# Edits to a helical minibinder against Thermomonas Hcp

The target is Hcp from Thermomonas sp., the protein whose stacked rings form the tube of the type VI secretion system.

Target sequence: MAGVDAFLKLDGIKGESTDKSHKDEIEILSFSWGCHSSTSIGQGGGGGVGKATFSDFTFQKKVDISSPKLALIAARGDHIRSAKISVRKAGGAAGQVDYQVYDLEKIYVTGVQISGGDGGVFYETLTLSPTKFKWEYKQQGDDGSLTGNMAVTVDRAANTAQ

Starting binder, 71 residues: SWVDEIKKFFLAMIRKAEKQAKKSPEIFEEMVEIIKKMMKELEEEFDDEELKKMLKDLRKELEELEKKAKQ

Backbone model:
Amino acid sequence: MAGVDAFLKLDGIKGESTDKSHKDEIEILSFSWGCHSSTSIGQGGGGGVGKATFSDFTFQKKVDISSPKLALIAARGDHIRSAKISVRKAGGAAGQVDYQVYDLEKIYVTGVQISGGDGGVFYETLTLSPTKFKWEYKQQGDDGSLTGNMAVTVDRAANTAQ
Amino acid sequence: SWVDEIKKFFLAMIRKAEKQAKKSPEIFEEMVEIIKKMMKELEEEFDDEELKKMLKDLRKELEELEKKAKQ
């Protein structure tokens, strides 16, 4: 399989997945997010404390039944209470496993852009801006089972107070 | 307005479907059915008169495009 085997679950919004473990979720072709730090090296009394900045989550997906509702939410400026991104890979003897999970909270839809069209398939770029998210990575053992768990929590509202 | 933004969303889909009308009438019809289904779902979930009026106008445009594709 090429690309990311990933699903996006949005509170109150159904997608079209027929996957046994992710039924009615939104199928994601790819997604990205990023973090960078601005650090002042060598300035006034040594290295400064940089602030981490996090980009929005950007998704490539086929247009599905969720798309007009997402466009409505974006246009009205409403927010989505919670969301989950599940990233899956082959688990060997254990079957397919979700080895990365993101839990997003208080999400604004900051972009819905229609693209593609050749071959009769609509595509869209979806951009989500959560106020807080948790990223869990589950380490995979030699037999494909999940053996460990690491997690990171990002809270944009508390970024400067912490 | 937010109704205008929803109109732009559906117009973008309609324009892409229209490009398929000459290439493949079958693909065009499939795309039109997707657009109609999305309009119906949105209208059923949201009770707003301006939205309903705008969707009614877009349905008329879709019907005209379907008529042209039969020619």
């Amino acid at each position: 399989m090429a690309g990311v085997d990933a699903f996006l679950k949005l509170d109150g919004i159904k997608g079209e997945s027929t996957d046994k473990s992710h039924k009615d979720e939104i199928e994601i072709l790819s997604f990205s997010w990023g973090c960078h730090s601005s650090t002042s090296i060598g300035q006034g009394g040594g290295g400064g404390v940089g602030k981490a900045t996090f980009s929005d989550f950007t998704f490539q997906k086929k247009v599905d039944i969720s798309s007009p509702k997402l466009a409505l939410i974006a246009a009205r400026g409403d927010h989505i209470r919670s969301a989950k991104i599940s990233v899956r890979k082959a688990g060997g003897a254990a079957g397919q496993v979700d080895y990365q999970v993101y839990d997003l909270e208080k999400i604004y839809v900051t972009g819905v852009q229609i693209s593609g069209g050749d071959g009769g398939v609509f595509y869209e770029t979806l951009t989500l801006s959560p106020t807080k998210f948790k990223w869990e990575y589950k380490q995979q053992g030699d037999d494909g089972s999940l053996t460990g768990n690491m997690a990171v929590t990002v809270d944009r509202a508390a970024n400067t107070a912490q | 307005s937010w109704v205008d933004e929803i109109k732009k969303f559906f117009l973008a889909m309609i324009r892409k479907a229209e490009k398929q009308a000459k290439k493949s009438p079958e693909i065009f019809e499939e795309m039109v059915e997707i657009i109609k289904k999305m309009m119906k779902e949105l209208e059923e979930e949201f009770d707003d008169e301006e939205l309903k009026k705008m969707l009614k106008d877009l349905r008329k445009e879709l019907e005209e495009l379907e008529k042209k594709a039969k020619q």

The site comprises a target helix running through Pro68, Lys69, Ala71, Leu72, Ala75 and Arg76, an adjoining loop at Val63 to Ile65, and two strands bearing Val112, Ile114 and Phe122, joined by a glycine-rich turn. The binder meets this largely nonpolar surface with its first two helices and the loop that follows them.

All structures and binding effects here are computed, not measured. Each mutant is built from the running best, initially the starting binder.

Mutant 1. The variant combining A17W in helix 1 and M38N in helix 2 is predicted to be the weaker binder. Binder Ala17 has no steady target contact, while Met38 rests against target Val63, Asp64 and Pro68. The mutant yields no reliable bound structure, so its contacts are unknown. Either the bulky tryptophan or a polar amide replacing a packed methionine could be responsible.

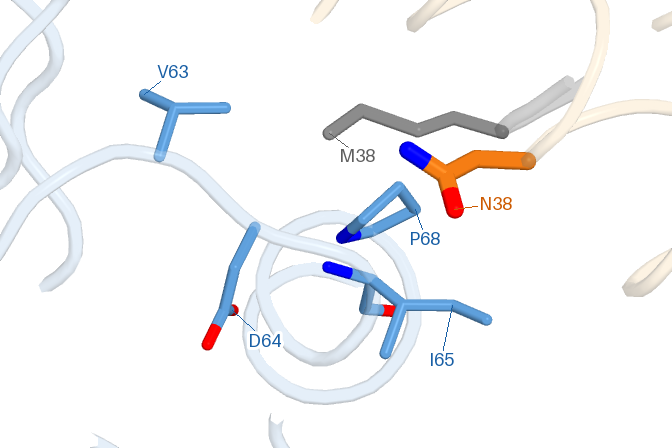
M38N beside target Val63, Asp64, Ile65 and Pro68, with the old side chain gray, the new one orange and target residues blue. Dashes in these pictures mark polar contacts in a single prediction; the description keeps to bonds found in a majority of the models.

Mutant 2. Computed against the running best, R15Q with E45D is flat for binding. Binder position 15, in helix 1, makes no lasting target contact as either residue. At position 45, late in helix 2, aspartate preserves the glutamate's salt bridge to target Lys69, suggesting that a shorter acid can serve.

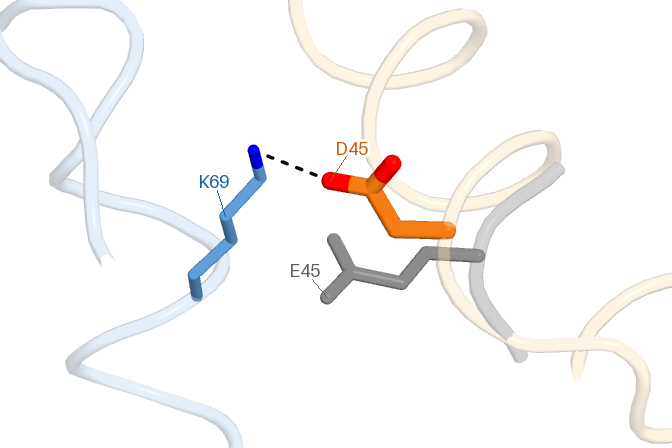
E45D beside target Lys69.

Mutant 3. In silico, E30K with M38L, both in helix 2, greatly improves affinity over the running best. Binder Lys30 only grazes target Gly120, where the glutamate had no steady contact. Leu38 keeps the methionine's contact with target Pro68 and trades Val63 and Asp64 for Ile65. A branched, less flexible side chain may fit this nonpolar patch better, but the charge reversal could also contribute. Both edits are carried forward.

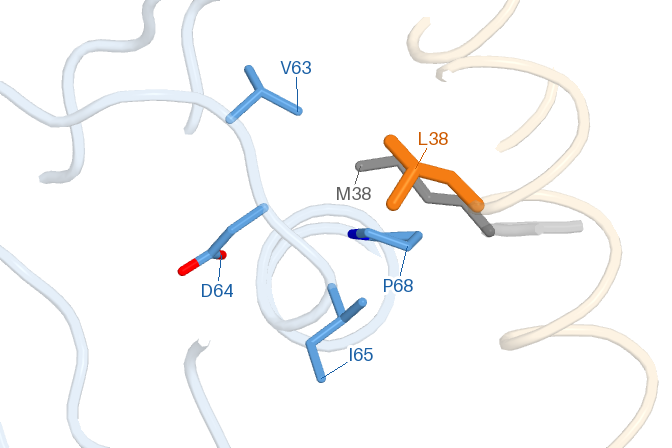
M38L beside target Val63, Asp64, Ile65 and Pro68.

Mutant 4. M13Q with F46V presumably makes the binder far inferior to the running best. In helix 1, Gln13 meets target Ile114 and Phe122 as methionine does, but places a polar amide against hydrophobic groups. In the loop after helix 2, Phe46 lies against target Leu72, whereas the smaller valine only brushes Leu72 and Arg76. Either edit could weaken nonpolar packing.

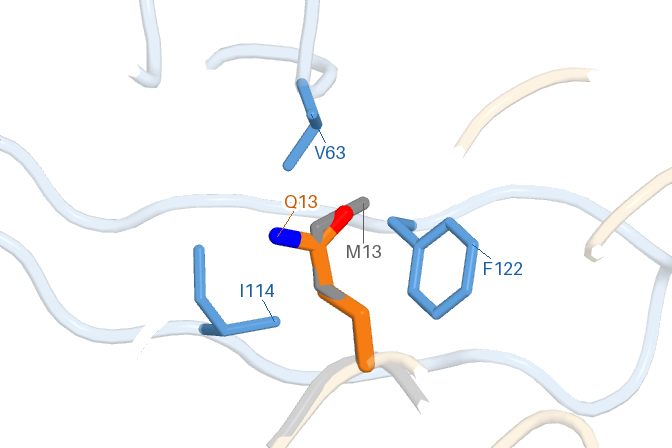
M13Q beside target Val63, Ile114 and Phe122.

Mutant 5. The E45Q variant is expected to bind more weakly than the running best. Glutamine is similar in size to glutamate but uncharged, and the salt bridge to target Lys69 gives way to a marginal contact. Binder Met13 and Lys16 also lose target Ile114 and Gly116, respectively. The charge appears to matter at this end of helix 2.

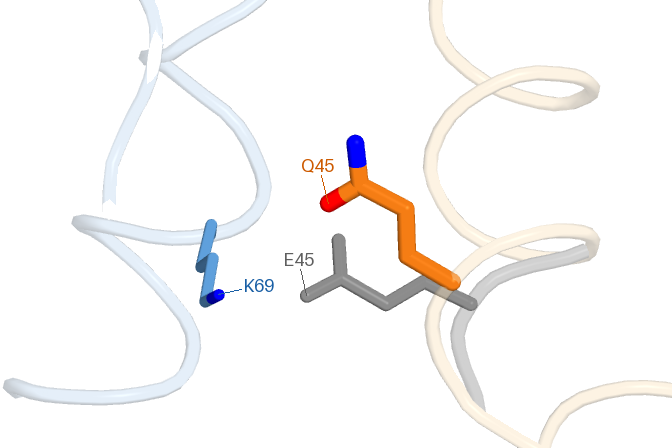
E45Q beside target Lys69.

Mutant 6. The computed outcome of E45P is negative for binding. Proline removes both the salt bridge and the packing with target Lys69, and it may distort the end of helix 2. New contacts from binder Glu41 to target Ile65 and binder Leu42 to target Leu72 apparently do not compensate.

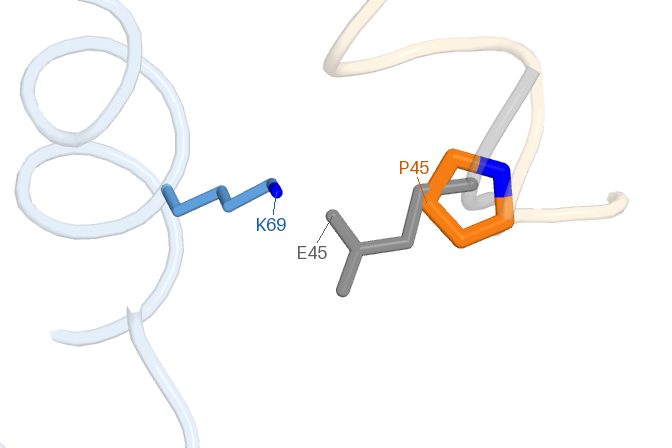
E45P beside target Lys69.

Mutant 7. With I34V, K37F and L42Y, all in helix 2, modelled affinity declines. Binder Val34 retains target Phe122, while Phe37 exchanges the lysine's salt bridge to target Glu16 for packing against Ile65. Tyr42 keeps the leucine's contact with target Pro68, adds Lys69, and hydrogen bonds to the backbone of Ile65 and Lys69. Helix 1 meanwhile gains a contact with target Pro68 but loses others with Ala71, Ala75 and Val112. The larger side chains may shift the binder, though no edit is isolated.

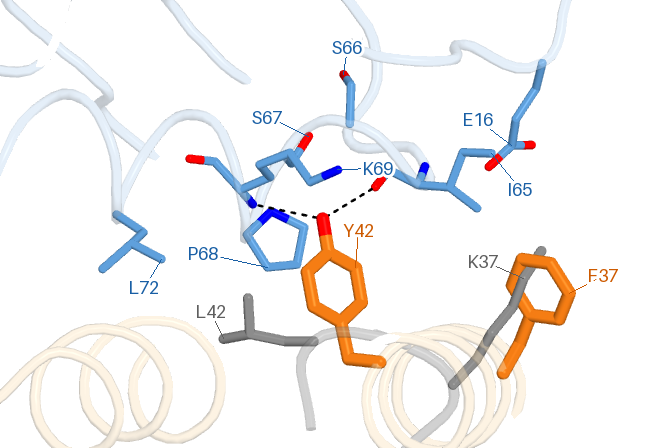
L42Y and K37F near target Glu16, Ile65, Pro68 and Lys69.

Mutant 8. W2H, E5Y and L42K together presumably leave the binder much inferior to the running best. Beforehand, Trp2 at the start of helix 1 covers target Leu72, Ala75 and Arg76, binder Glu5 touches Ala75, and binder Leu42 meets Pro68. The mutant cannot be placed on the target with confidence. Shrinking the tryptophan and putting a charge near Pro68 are plausible causes, but neither can be separated from E5Y.

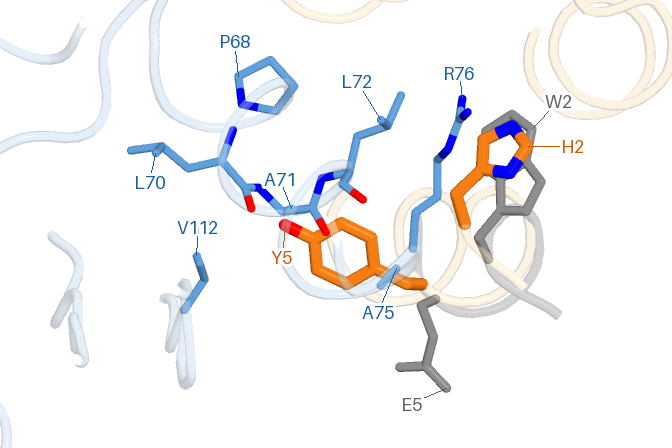
E5Y and W2H near target Ala71, Leu72, Ala75 and Arg76, with the mutant overlaid on the earlier design's pose.

Mutant 9. The F9Y variant is predicted to be the stronger binder. The ring, in helix 1, stays against target Ala71, Val112 and Ile114, though it leaves Ser67 and Pro68, and its new hydroxyl hydrogen bonds to target Glu124. Binder Leu42 and Phe46 gain target Leu72 and Arg76, respectively, while a few other contacts lapse. Tyrosine probably suits this spot because it keeps aromatic packing while reaching an acid beside the hydrophobic patch. F9Y is carried forward.

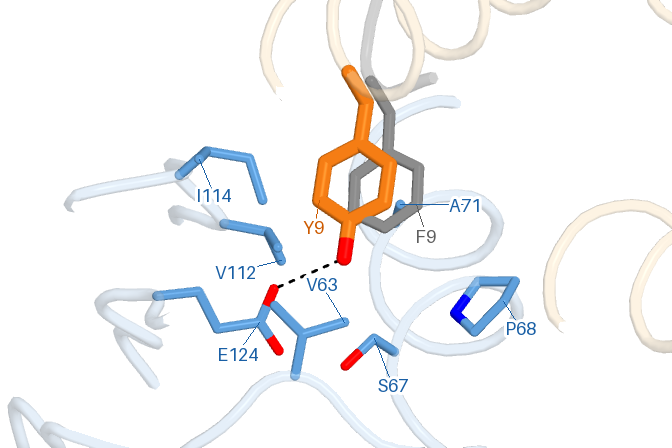
F9Y among target Ala71, Val112, Ile114 and Glu124.

Mutant 10. I34R, in helix 2, is computed to be flat for binding. Arginine retains the isoleucine's contact with target Phe122 and adds a salt bridge to target Glu16 and a hydrogen bond to the Val63 backbone. The cost of desolvating and ordering a long, charged side chain may cancel these gains. The edit is not kept at this step.

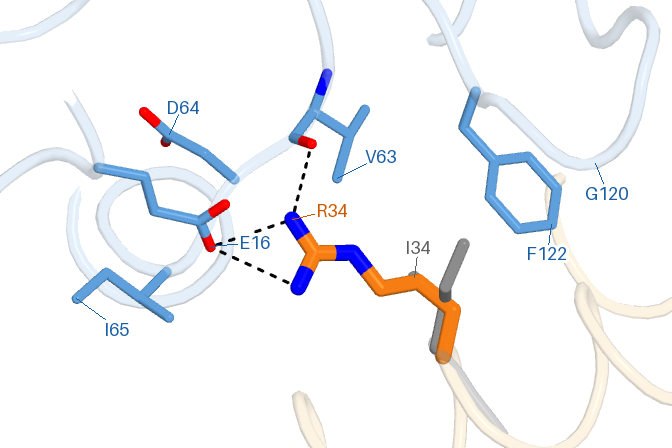
I34R beside target Glu16, Val63 and Phe122.

Mutant 11. In silico, the affinity of the E5Q variant is on par with the running best. In helix 1, glutamine sits against target Ala75, which the glutamate only skims. With no charge pairing to lose there, acid and amide seem interchangeable.

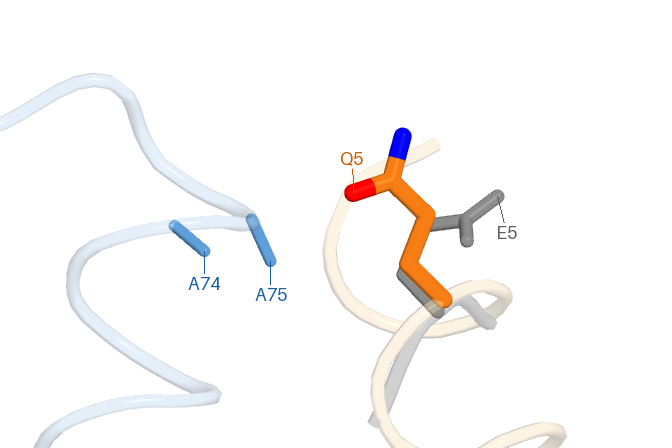
E5Q beside target Ala74 and Ala75.

Mutant 12. K37R presumably leaves binding level with the running best. By now binder Lys37, in helix 2, has only a faint contact with target Ile65, and arginine makes no steady one. The swap conserves charge at what appears to be a peripheral position.

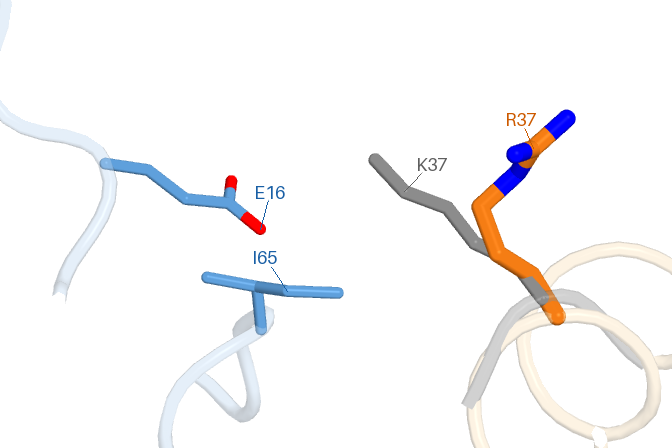
K37R near target Glu16 and Ile65.

Mutant 13. The variant carrying I27G, I34R and E45D, all in helix 2, is predicted to be neither stronger nor weaker. Binder Gly27 reduces the isoleucine's packing on target Gly119 to a light touch, and Arg34 again engages target Glu16, Val63 and Phe122. This time Asp45 makes no steady contact with target Lys69. Gains may offset losses, or a nearby negative charge may suffice without a fixed salt bridge.

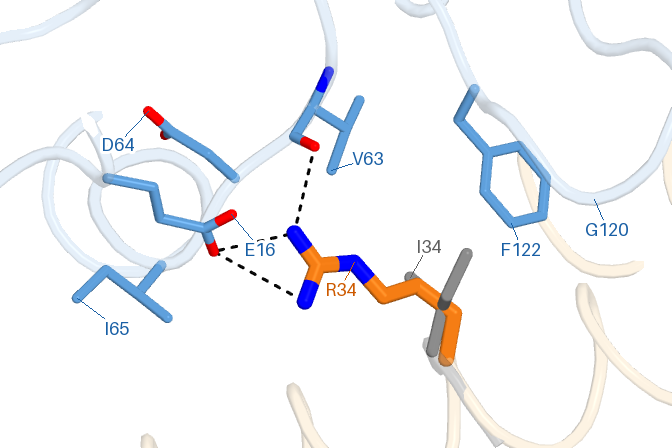
I34R near target Glu16, Val63, Asp64 and Phe122.

Mutant 14. The computed outcome of M13L, K16L and I34R together is positive for binding. In helix 1, Leu13 keeps the methionine's contacts with target Ile114 and Phe122, while Leu16 retains the lysine's contact with Gly116 and trades Ile114 for Phe122. Binder Arg34 repeats its earlier interactions, and Tyr9 regains target Ser67 and Pro68. Since I34R alone is neutral, the gain probably involves the leucines, which give Phe122 more nonpolar surroundings, though their shares are unresolved. All three edits are carried forward.

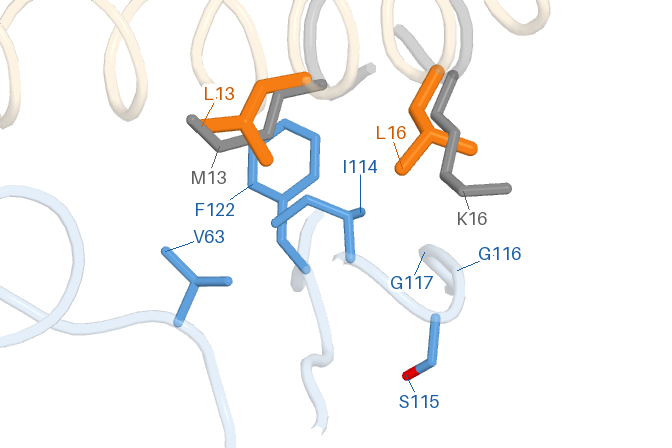
K16L and M13L beside target Ile114, Gly116 and Phe122.

Mutant 15. With L13H, modelled affinity declines relative to the running best. Histidine still touches target Ile114 and Phe122, but neighboring binder Tyr9 loses both Ile114 and its hydrogen bond to Glu124. A polar ring seems to fit this hydrophobic spot poorly and to disturb the tyrosine.

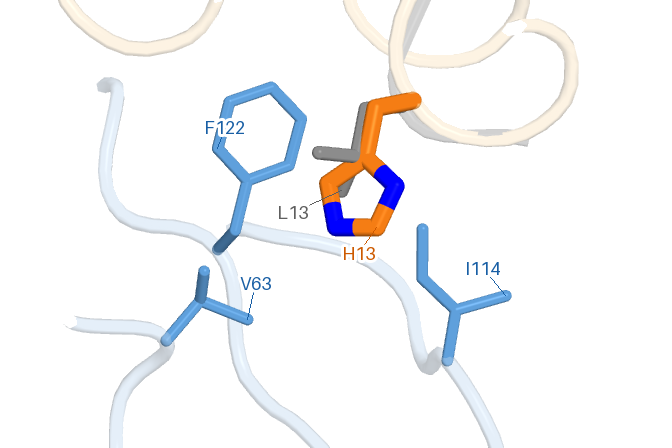
L13H beside target Val63, Ile114 and Phe122.

Mutant 16. A17F, I27L and L38M together presumably make the binder far inferior. Binder Phe17 presses against target Phe122, which alanine scarcely reaches, and Leu27 keeps target Gly119. Met38 adds target Asp64 and Ile65 to Pro68. However, binder Ala12, Met31 and Arg34 lose target Ile114, Gly117 and Phe122, respectively. Crowding by Phe17 or the reversal of M38L could explain the drop, and I27L cannot be excluded.

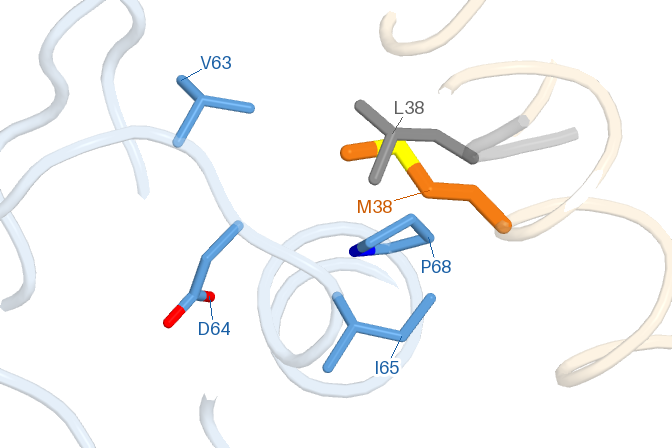
L38M beside target Val63, Asp64, Ile65 and Pro68.

Mutant 17. The M31Y variant is expected to bind neither more nor less strongly. From helix 2, tyrosine keeps the methionine's contacts with target Gly117, Gly120 and Phe122, adds Val121, and hydrogen bonds to the Asp118 backbone. The turn evidently accommodates a ring, but the contacts do not explain the lack of gain.

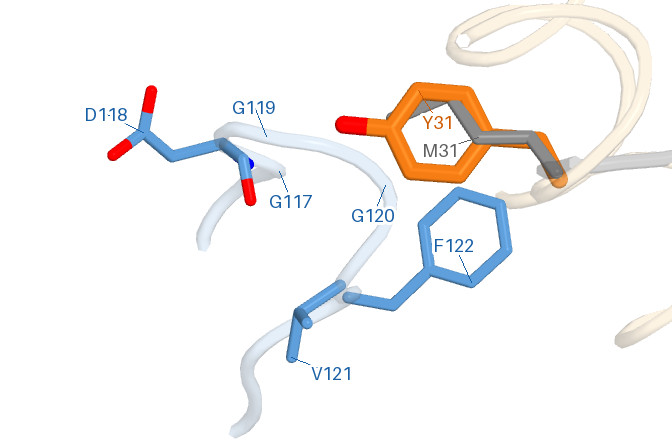
M31Y beside target Gly117, Asp118, Gly120, Val121 and Phe122.

Mutant 18. The computed outcome of L13Y, I27L and M31L together is strongly negative for binding. Binder Tyr13 adds target Val63 to Ile114 and Phe122, Leu27 adds Gly120 to Gly119, and Leu31 gives up Gly117. Binder Arg34 and Ile35 both lose target Phe122. The large tyrosine may pry helix 2 away from that ring, although the other edits could share responsibility.

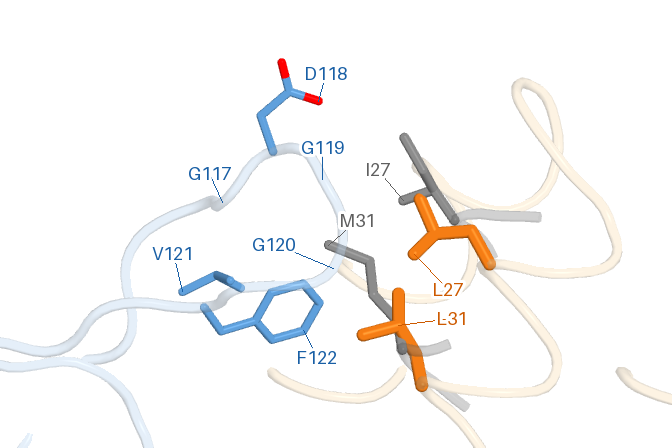
M31L and I27L beside target Gly117, Gly119, Gly120 and Phe122.

Mutant 19. In silico, L16V with L38T lowers affinity relative to the running best. Binder Val16 keeps target Gly116 and Phe122 and adds Gly117, while Thr38 still meets target Pro68. Contacts along the target helix rearrange, with no clear explanation for the decline. Both new side chains are smaller and beta-branched, so they may pack less fully and stabilize their helices less than leucine.

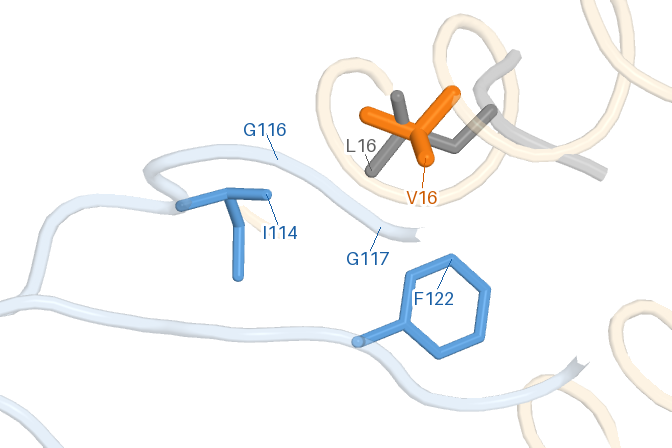
L16V beside target Ile114, Gly116, Gly117 and Phe122.

The overall best is mutant 14, which carries F9Y, M13L, K16L, E30K, I34R and M38L. It is predicted to bind far better than the starting design, with a confidently modelled interface.

Final sequence: SWVDEIKKYFLALIRLAEKQAKKSPEIFEKMVERIKKLMKELEEEFDDEELKKMLKDLRKELEELEKKAKQ

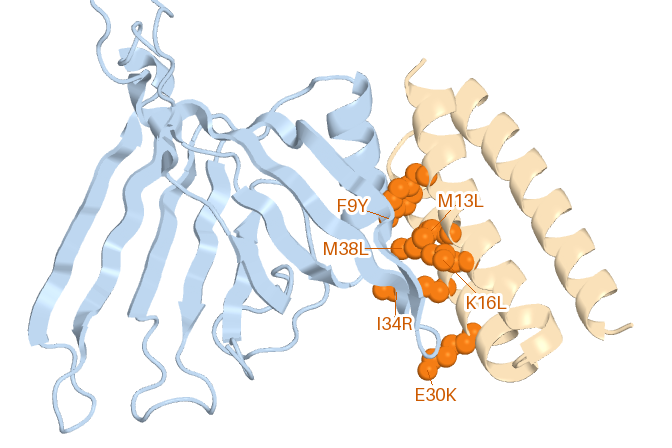
The final complex, with the target pale blue, the binder pale orange and side chains that differ from the start as orange spheres.

For this target, the predictions favor a close-fitting hydrophobic face with polar partners at its edges. Binder position 9 does best with tyrosine, which packs against target Ala71, Val112 and Ile114 and reaches Glu124. Target Phe122 is enclosed by binder Leu13, Leu16, Met31, Arg34 and Ile35. Along the target helix, binder Leu38 and Leu42 meet Pro68, and Trp2, Ile6 and Phe46 cover Leu72. Position 45 favors an acid near target Lys69. Leucine at 13, 16 and 38 and lysine at 30 are supported only by combined edits.

The predictions disfavor histidine at binder position 13 and glutamine or proline at 45. Less certainly, they disfavor other polar or bulky residues at 13, large rings at 17, polar residues at 38, and replacing Trp2, Leu42 or Phe46. Positions 5, 15 and 37 tolerate the conservative swaps tried, and added hydrogen bonds at 31 or 34 do not by themselves raise predicted affinity.